The binder covered a surface of a bacterial SRPBCC domain-containing protein where an acidic helix, neighbouring loops and several strands came together, mixing charged side chains with aromatic and aliphatic ones. All structures and binding outcomes described here were computational estimates, and none was measured.

The target sequence was: MLKVADQISINAPIHKIWDILTNPKFIKEWDDIPENNSGEFLRLNSVIEWEGHAKMVVTEFDELKTLKLNLFLPKAKLDPSEYDVSYQYTLTQNENIVLKFEIGDFSPLPNAEDYHESTIEWLETAKVKIKELAES

The starting design, a 73-residue minibinder, was: SSEELRREVREKVAEIAEELKKSRRELFFALYGGPLSDFRAALASTPENRAKADRFFEENRELLERFEALRAQ

Structure prediction before any mutation:
Amino acid sequence: MLKVADQISINAPIHKIWDILTNPKFIKEWDDIPENNSGEFLRLNSVIEWEGHAKMVVTEFDELKTLKLNLFLPKAKLDPSEYDVSYQYTLTQNENIVLKFEIGDFSPLPNAEDYHESTIEWLETAKVKIKELAES
Amino acid sequence: SSEELRREVREKVAEIAEELKKSRRELFFALYGGPLSDFRAALASTPENRAKADRFFEENRELLERFEALRAQ
Repeated sequence: MLKVADQISINAPIHKIWDILTNPKFIKEWDDIPENNSGEFLRLNSVIEWEGHAKMVVTEFDELKTLKLNLFLPKAKLDPSEYDVSYQYTLTQNENIVLKFEIGDFSPLPNAEDYHESTIEWLETAKVKIKELAES
Repeated sequence: SSEELRREVREKVAEIAEELKKSRRELFFALYGGPLSDFRAALASTPENRAKADRFFEENRELLERFEALRAQ
């Protein structure tokens, strides 16, 4: 099992945090999405594409609560039914807003350790950028 | 170690991504998701980037051969 899980506490209004997670203008600040993205806010069934190498599809969209995207690898020699890799973002109201990240499971993929290790590194940067944007 | 090799590859990909002004995530997906020929094509997506892609493969030939050997196991 190769998962990445983390959480951060953010002192900002929940609507601002949701905007940062769903508005491509902000997403570009914390994730390396393609320059040719449509610019539309994410919603259920939205697609982010990396030049035929990968795409992410929004499979769960519960406004102000849960954003989940599933990863598809069209050039991998696996049928999509053989893996279930998702990026899940969950907001919970405590004293501050808690943003929880749950990513994976990379285990079924070829090169699973590469995906896992690169994702750990990505999240360490992405979570800091999200917090900075929200609290600015 | 294999972890060290994977880390070194990620560092080189990050460096070339910055030089080419391309998304790191696009290049990582290209590298991990298919053969090196697909990754090379992603680096060389424009004429001005072709020379840089060729140089990258030339300069990192041994590193990339070790990476291929690792993931073929």

Mutations were made only in the binder. Each variant was built from and compared with the working design, the best obtained up to that point.

The first variant changed Glu26 to Lys, Tyr32 to Met and Asp38 to Ala. Glu26 had rested against target Trp50 and Glu51, while Asp38 grazed target Lys75. Tyr32 had packed against target Asp114 and Tyr115, with a backbone hydrogen bond to Asn111. This binder was predicted to underperform the working design by a wide margin. No reliable bound arrangement emerged, so the loss could not be traced to particular contacts.

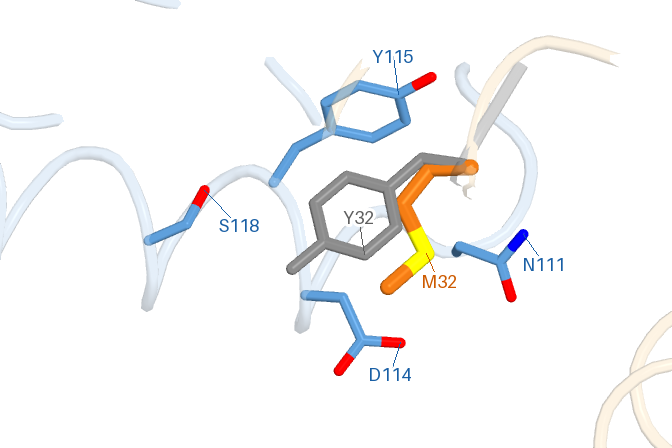
Tyr32 to Met near target Asn111, Asp114 and Tyr115, with the old side chain gray, the new one orange and target residues blue. In every panel, a dashed line is a polar contact in that particular model; only those that persist from model to model count as bonds in the text.

The next changed Glu3 to Asp, Arg25 to Gln and Tyr32 to Val. Glu3 had sat near the like-charged target Glu117. Arg25, on the binder's second helix, had formed a salt bridge with target Asp31, hydrogen-bonded to Tyr87 and lain against Asp32, Trp50 and Trp122. Following these mutations, predicted binding was much weaker. Asp3 and Val32 largely retained the old contacts, but Gln25 kept only Trp50 and a hydrogen bond to Asp31. Losing arginine's charge and reach probably contributed.

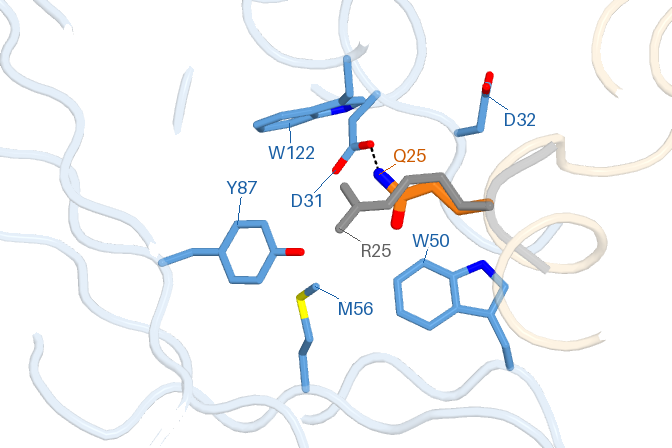
Arg25 to Gln, with target Asp31, Trp50, Tyr87 and Trp122.

Arg10 to Glu was combined with Glu26 to Met and Ala30 to Val. Arg10, on the binder's first helix, had formed salt bridges with target Glu117 and Glu121, and Ala30 had touched target His53. The predicted outcome was a large loss of affinity. Met26 extended to His53, and Val30 stayed against it. Glu10, however, placed a negative charge beside Glu121, and binder Arg6 lost its bridge to target Glu117. Reversing a charge opposite the acidic helix was the likeliest cause.

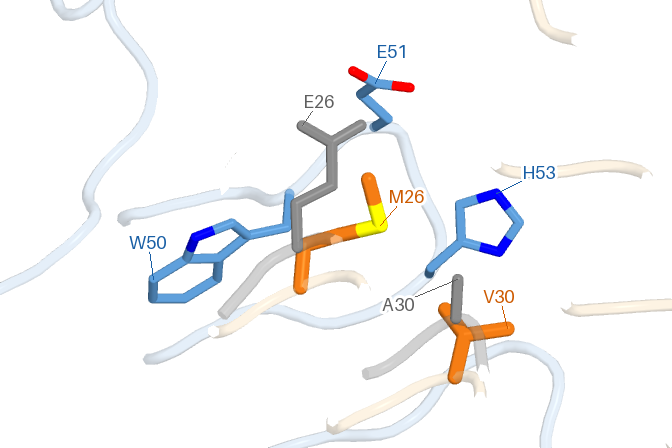
Glu26 to Met and Ala30 to Val, with target Trp50, Glu51 and His53.

Another variant changed Arg6 to Tyr, Arg10 to Asn and Arg24 to Ile. Arg6 had lain along target Glu113, Asp114 and Glu117, pairing with the last, while Arg24 only brushed target Asp32. Bearing these substitutions, the binder was expected to bind far less strongly. Its placement on the target was uncertain, but stripping positive charge from the face opposite the acidic helix offered a plausible explanation.

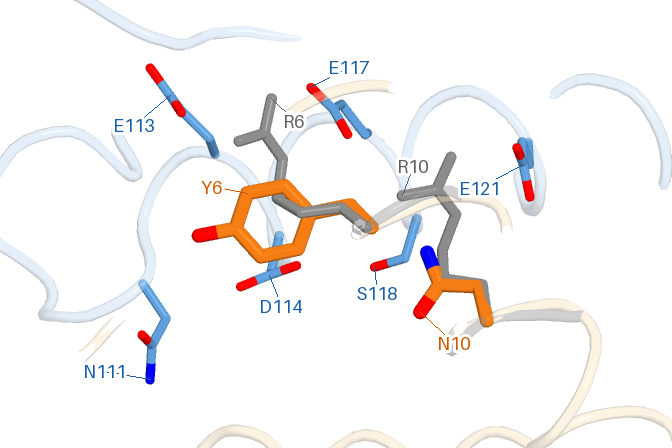
Arg6 to Tyr and Arg10 to Asn, laid onto the earlier design's pose, with target Glu113, Asp114, Glu117 and Glu121.

Arg6 to Glu, Arg25 to Asp and Asp38 to Glu together altered the partners of target Glu117 and Asp31 and the light contact with Lys75. The result was predicted to be a much poorer binder, and it had no dependable docked structure. Acids at positions 6 and 25 would presumably have repelled the carboxylates that the arginines had attracted.

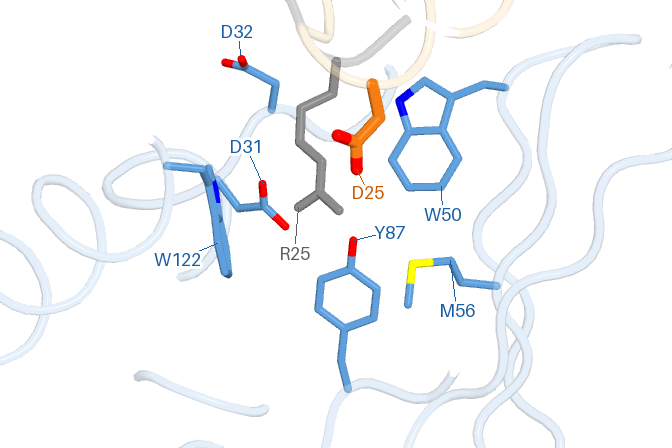
Arg25 to Asp, with target Asp31, Asp32, Tyr87 and Trp122.

Ser23 to Pro was paired with Phe67 to Leu. Ser23, in the loop before the second helix, had hydrogen-bonded to the backbone of target Asp32, and Phe67, on the fourth helix, had leaned on target Asp114. This binder was predicted to outbind the working design and replaced it. Pro23 packed against Asp32, Leu67 made no lasting contact, and binder Arg25 no longer packed against target Trp50. The contacts did not explain the gain, although proline may have stiffened the entry to the helix.

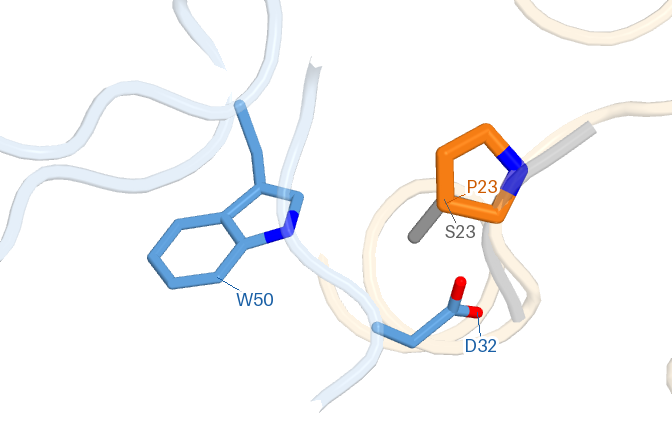
Ser23 to Pro, with target Asp32 and Trp50.

On this background, Arg10 was changed to Trp and Tyr32 to Asp. Arg10 had still paired with target Glu117 and Glu121, and Tyr32 had contacted target Asn111, Asp114, Tyr115 and Ser118. After these mutations, the binder bound more weakly in the prediction. Trp10 lay against Asp114, Ser118 and Glu121, while the binder's new Asp32 hydrogen-bonded to Ser118 but no longer packed against Asp114. The new contacts apparently did not compensate for the lost salt bridges and added negative charge.

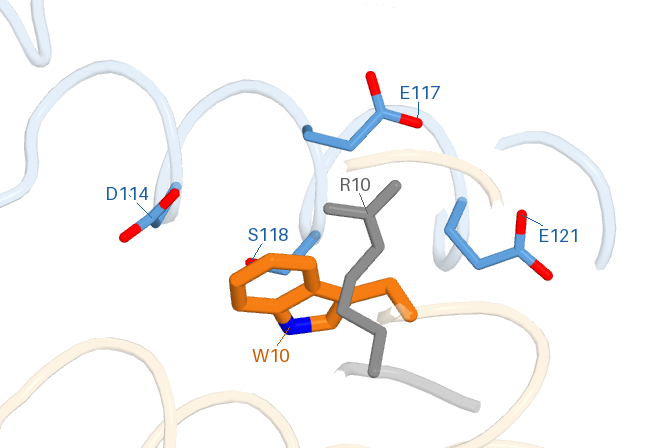
Arg10 to Trp, with target Asp114, Glu117, Ser118 and Glu121.

Arg7 to Lys and Ala41 to Glu altered residues that had made no consistent contact with the target. Predicted affinity was essentially unchanged, and the working design was retained. Lys7 just reached target Glu121, Glu41 remained uninvolved, and binder Arg71 gained a salt bridge to target Asp114. Both mutated positions seemed peripheral enough to tolerate these changes.

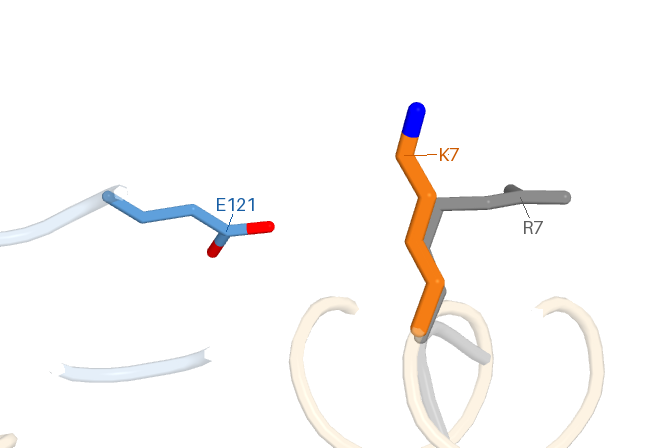
Arg7 to Lys, with target Glu121.

The following variant changed Glu3 to Thr, Glu26 to Tyr and Phe29 to Asp. The glutamates had neighboured target Glu117 and Trp50, respectively, and Phe29 had nestled among target Trp50, His53, Ala54, Leu71 and Tyr115. With these substitutions, the binder was predicted to bind much less strongly. Thr3 skimmed Glu117 and Tyr26 lay against Trp50 and His53, but Asp29 touched only Ala54, and binder Arg25 lost much of its packing. A small, charged side chain was probably ill suited to this largely nonpolar pocket.

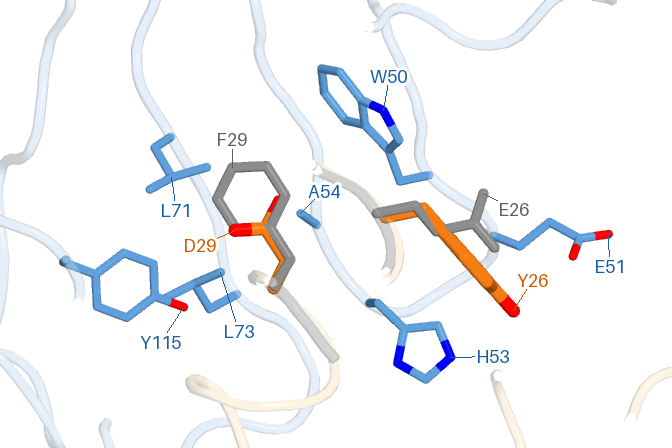
Phe29 to Asp and Glu26 to Tyr, with target Trp50, His53, Ala54, Leu71 and Tyr115.

Arg25 to Ala, Ala30 to Ser and Tyr32 to Ser affected side chains that had met target Asp31 and Tyr87, His53, and Tyr115, respectively. The variant was likely a poorer binder, according to the prediction. Ala25 touched only Trp50, whereas Ser30 stayed against His53 and Ser32 hydrogen-bonded to Asp114. Loss of the arginine's polar network probably outweighed the new salt bridges from binder Arg6 and Arg71 to target Asp114.

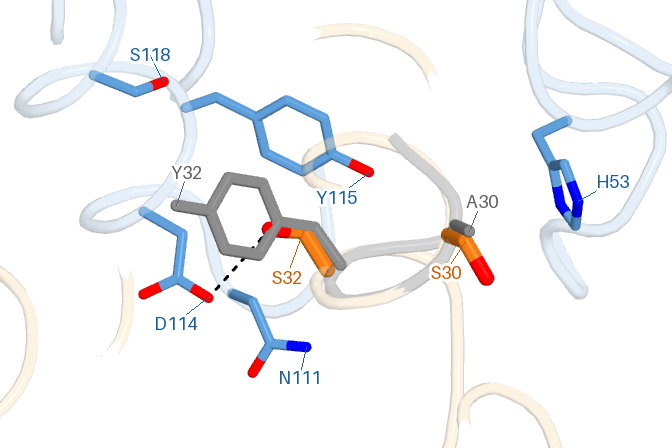
Tyr32 to Ser and Ala30 to Ser, with target His53, Asn111, Asp114 and Tyr115.

Tyr32 to Gln was tested with Gly33 to Ser. Tyr32 had lain along the target's acidic helix, and Gly33 had made glancing contact with target Lys75, Ala76 and Tyr115. This binder was predicted to roughly match the working design and was not adopted. Gln32 kept the backbone bond to Asn111 and the packing against Asp114 and Tyr115, adding hydrogen bonds to Ser118 and the Asp114 backbone. Ser33 remained marginal. A long, neutral polar side chain thus seemed able to stand in for the ring.

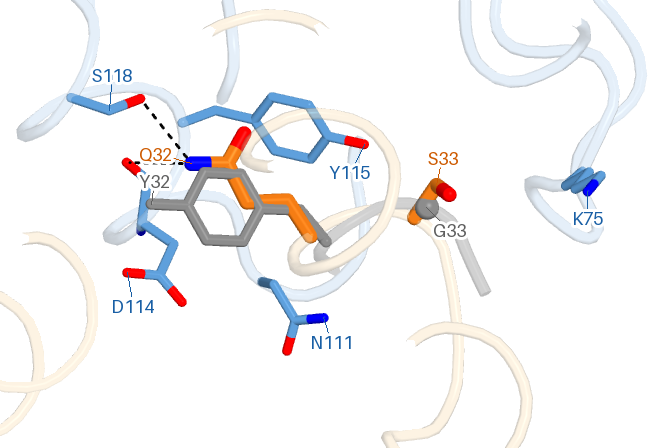
Tyr32 to Gln and Gly33 to Ser, with target Lys75, Asn111, Asp114, Tyr115 and Ser118.

Arg6 was then changed to Pro and Asp38 to Ser. Arg6 had formed salt bridges with target Glu113 and Glu117, and Asp38 had skirted target His53 and Lys75. Following these mutations, computed binding was far weaker, and no convincing complex was obtained. Proline removed the charge and may also have distorted the first helix, though a contribution from Ser38 could not be excluded.

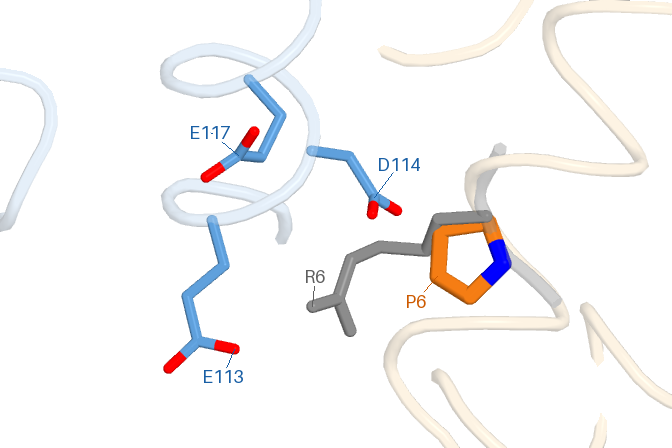
Arg6 to Pro, with target Glu113, Asp114 and Glu117.

Arg25 to Glu, Phe29 to Leu and Tyr32 to His changed the second helix where it had engaged target Asp31, the pocket beside Trp50, and Tyr115. A large drop in affinity was predicted, with no well-defined binding position. Repulsion between Glu25 and target Asp31 was a likely factor, and leucine may have underfilled the pocket.

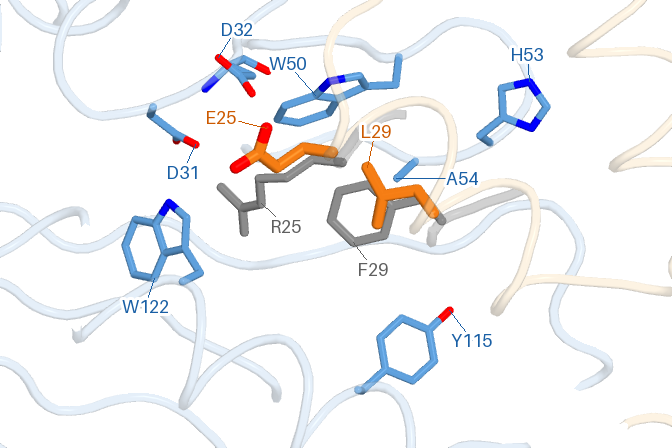
Phe29 to Leu and Arg25 to Glu, with target Asp31, Trp50, Ala54 and Tyr115.

A further variant changed Glu26 to Met, Phe29 to Trp and Gly33 to Ser. Glu26 had rested on target Trp50 and Glu51, Phe29 had occupied the adjacent pocket, and Gly33 had scarcely reached target Ala76. Carrying these substitutions, the binder was predicted to bind more strongly and became the working design. Trp29 gave up His53 but reached Met56 and Leu73, Met26 added His53, and Ser33 settled against Ala76. Binder Lys22 also formed a salt bridge with target Glu51. Fuller packing of the pocket and removal of an acid beside Glu51 plausibly helped. No mutation could be credited alone, and Met26 and Ser33 had each appeared earlier in variants that brought no gain.

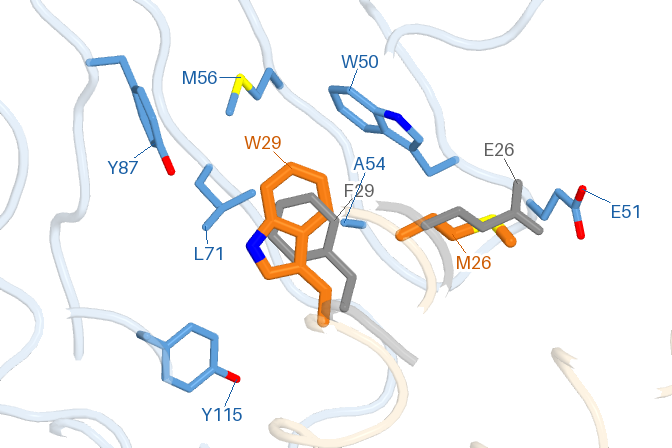
Phe29 to Trp and Glu26 to Met, with target Trp50, Glu51, Ala54, Met56, Leu71 and Tyr115.

From this design, Arg25 was changed to Trp, Ala30 to Leu and Tyr32 to Leu. Arg25 had bonded to target Asp31 and Tyr87, Ala30 had abutted His53, and Tyr32 had rested on the acidic helix. This binder was predicted to fall far short of the working design and could not be placed reliably. Tryptophan could not supply the salt bridge, and the added bulk at positions 25 and 30 may have crowded the interface.

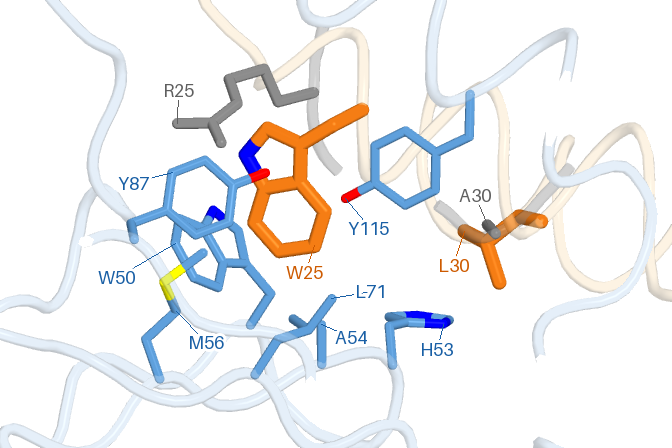
Arg25 to Trp and Ala30 to Leu, with target Trp50, His53, Tyr87 and Tyr115.

Glu3 to His was combined with Met26 to Tyr and Ser33 to Gly. Glu3 had remained near target Glu117, Met26 had spanned target Trp50, Glu51 and His53, and Ser33 had met target Ala76. After these changes, predicted binding was weaker. His3 packed against Glu117, but Tyr26 lost Glu51 and Gly33 drew back from Ala76. The bridge from binder Lys22 to Glu51 and the hydrogen bond from binder Arg25 to target Tyr87 also disappeared. The rigid ring may have fitted this site less well than flexible methionine.

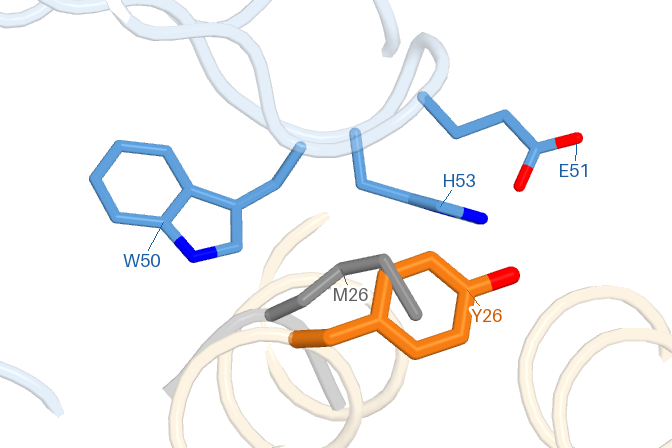
Met26 to Tyr, with target Trp50, Glu51 and His53.

Phe39 to Leu was paired with Arg71 to Lys. Phe39 had made no regular target contact, whereas binder Arg71, on the fourth helix, had hydrogen-bonded to target Asn111 and formed a salt bridge with Asp114. The predicted outcome was a loss of affinity. Leu39 stayed clear of the target, and Lys71 merely rested against Asn111. Arginine's longer reach and broad guanidinium group probably suited these partners better, although Leu39 might have disturbed the binder's own packing.

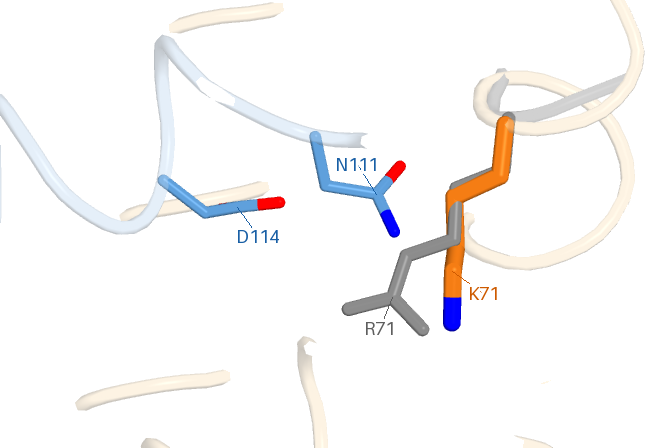
Arg71 to Lys, with target Asn111 and Asp114.

The best design overall carried Ser23 to Pro, Glu26 to Met, Phe29 to Trp, Gly33 to Ser and Phe67 to Leu. It was predicted to bind far better than the starting design, and its interface was modelled with confidence.

Its sequence was: SSEELRREVREKVAEIAEELKKPRRMLFWALYSGPLSDFRAALASTPENRAKADRFFEENRELLERLEALRAQ

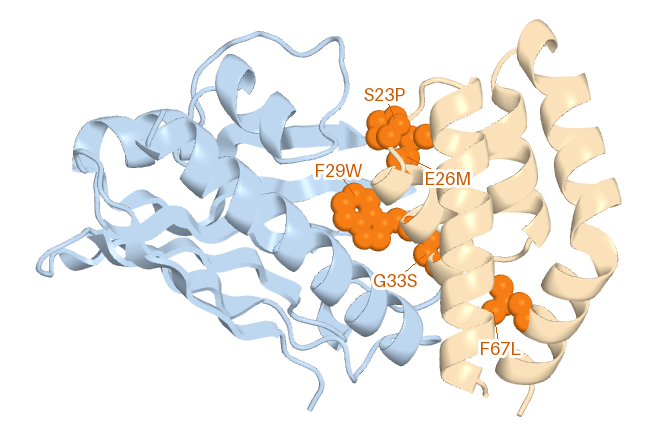
The whole final complex, with the target pale blue, the binder pale orange and side chains that differ from the start shown as orange spheres.

Overall, the predictions favored a nonpolar centre flanked by positive charge, though most evidence came from combined mutations. At the centre, they favored a large aromatic at binder position 29, with tryptophan filling the pocket lined by target Trp50, Ala54, Met56, Leu71, Leu73 and Tyr115. Around it, the preferred binder had Pro23 and Met26 against target Trp50, and small residues at positions 30 and 33 against His53 and Ala76. Position 32 accepted tyrosine or glutamine against target Asp114, Tyr115 and Ser118.

On the flanks, the predictions favored arginine at binder position 25 for target Asp31 and Tyr87, at positions 6 and 10 for Glu117 and Glu121, and at position 71 for Asn111 and Asp114. Every variant that replaced one of these arginines was predicted to bind less well. The changes to avoid, on this evidence, were acids facing the target's carboxylates, a smaller or charged side chain in the central pocket, and proline within the first helix.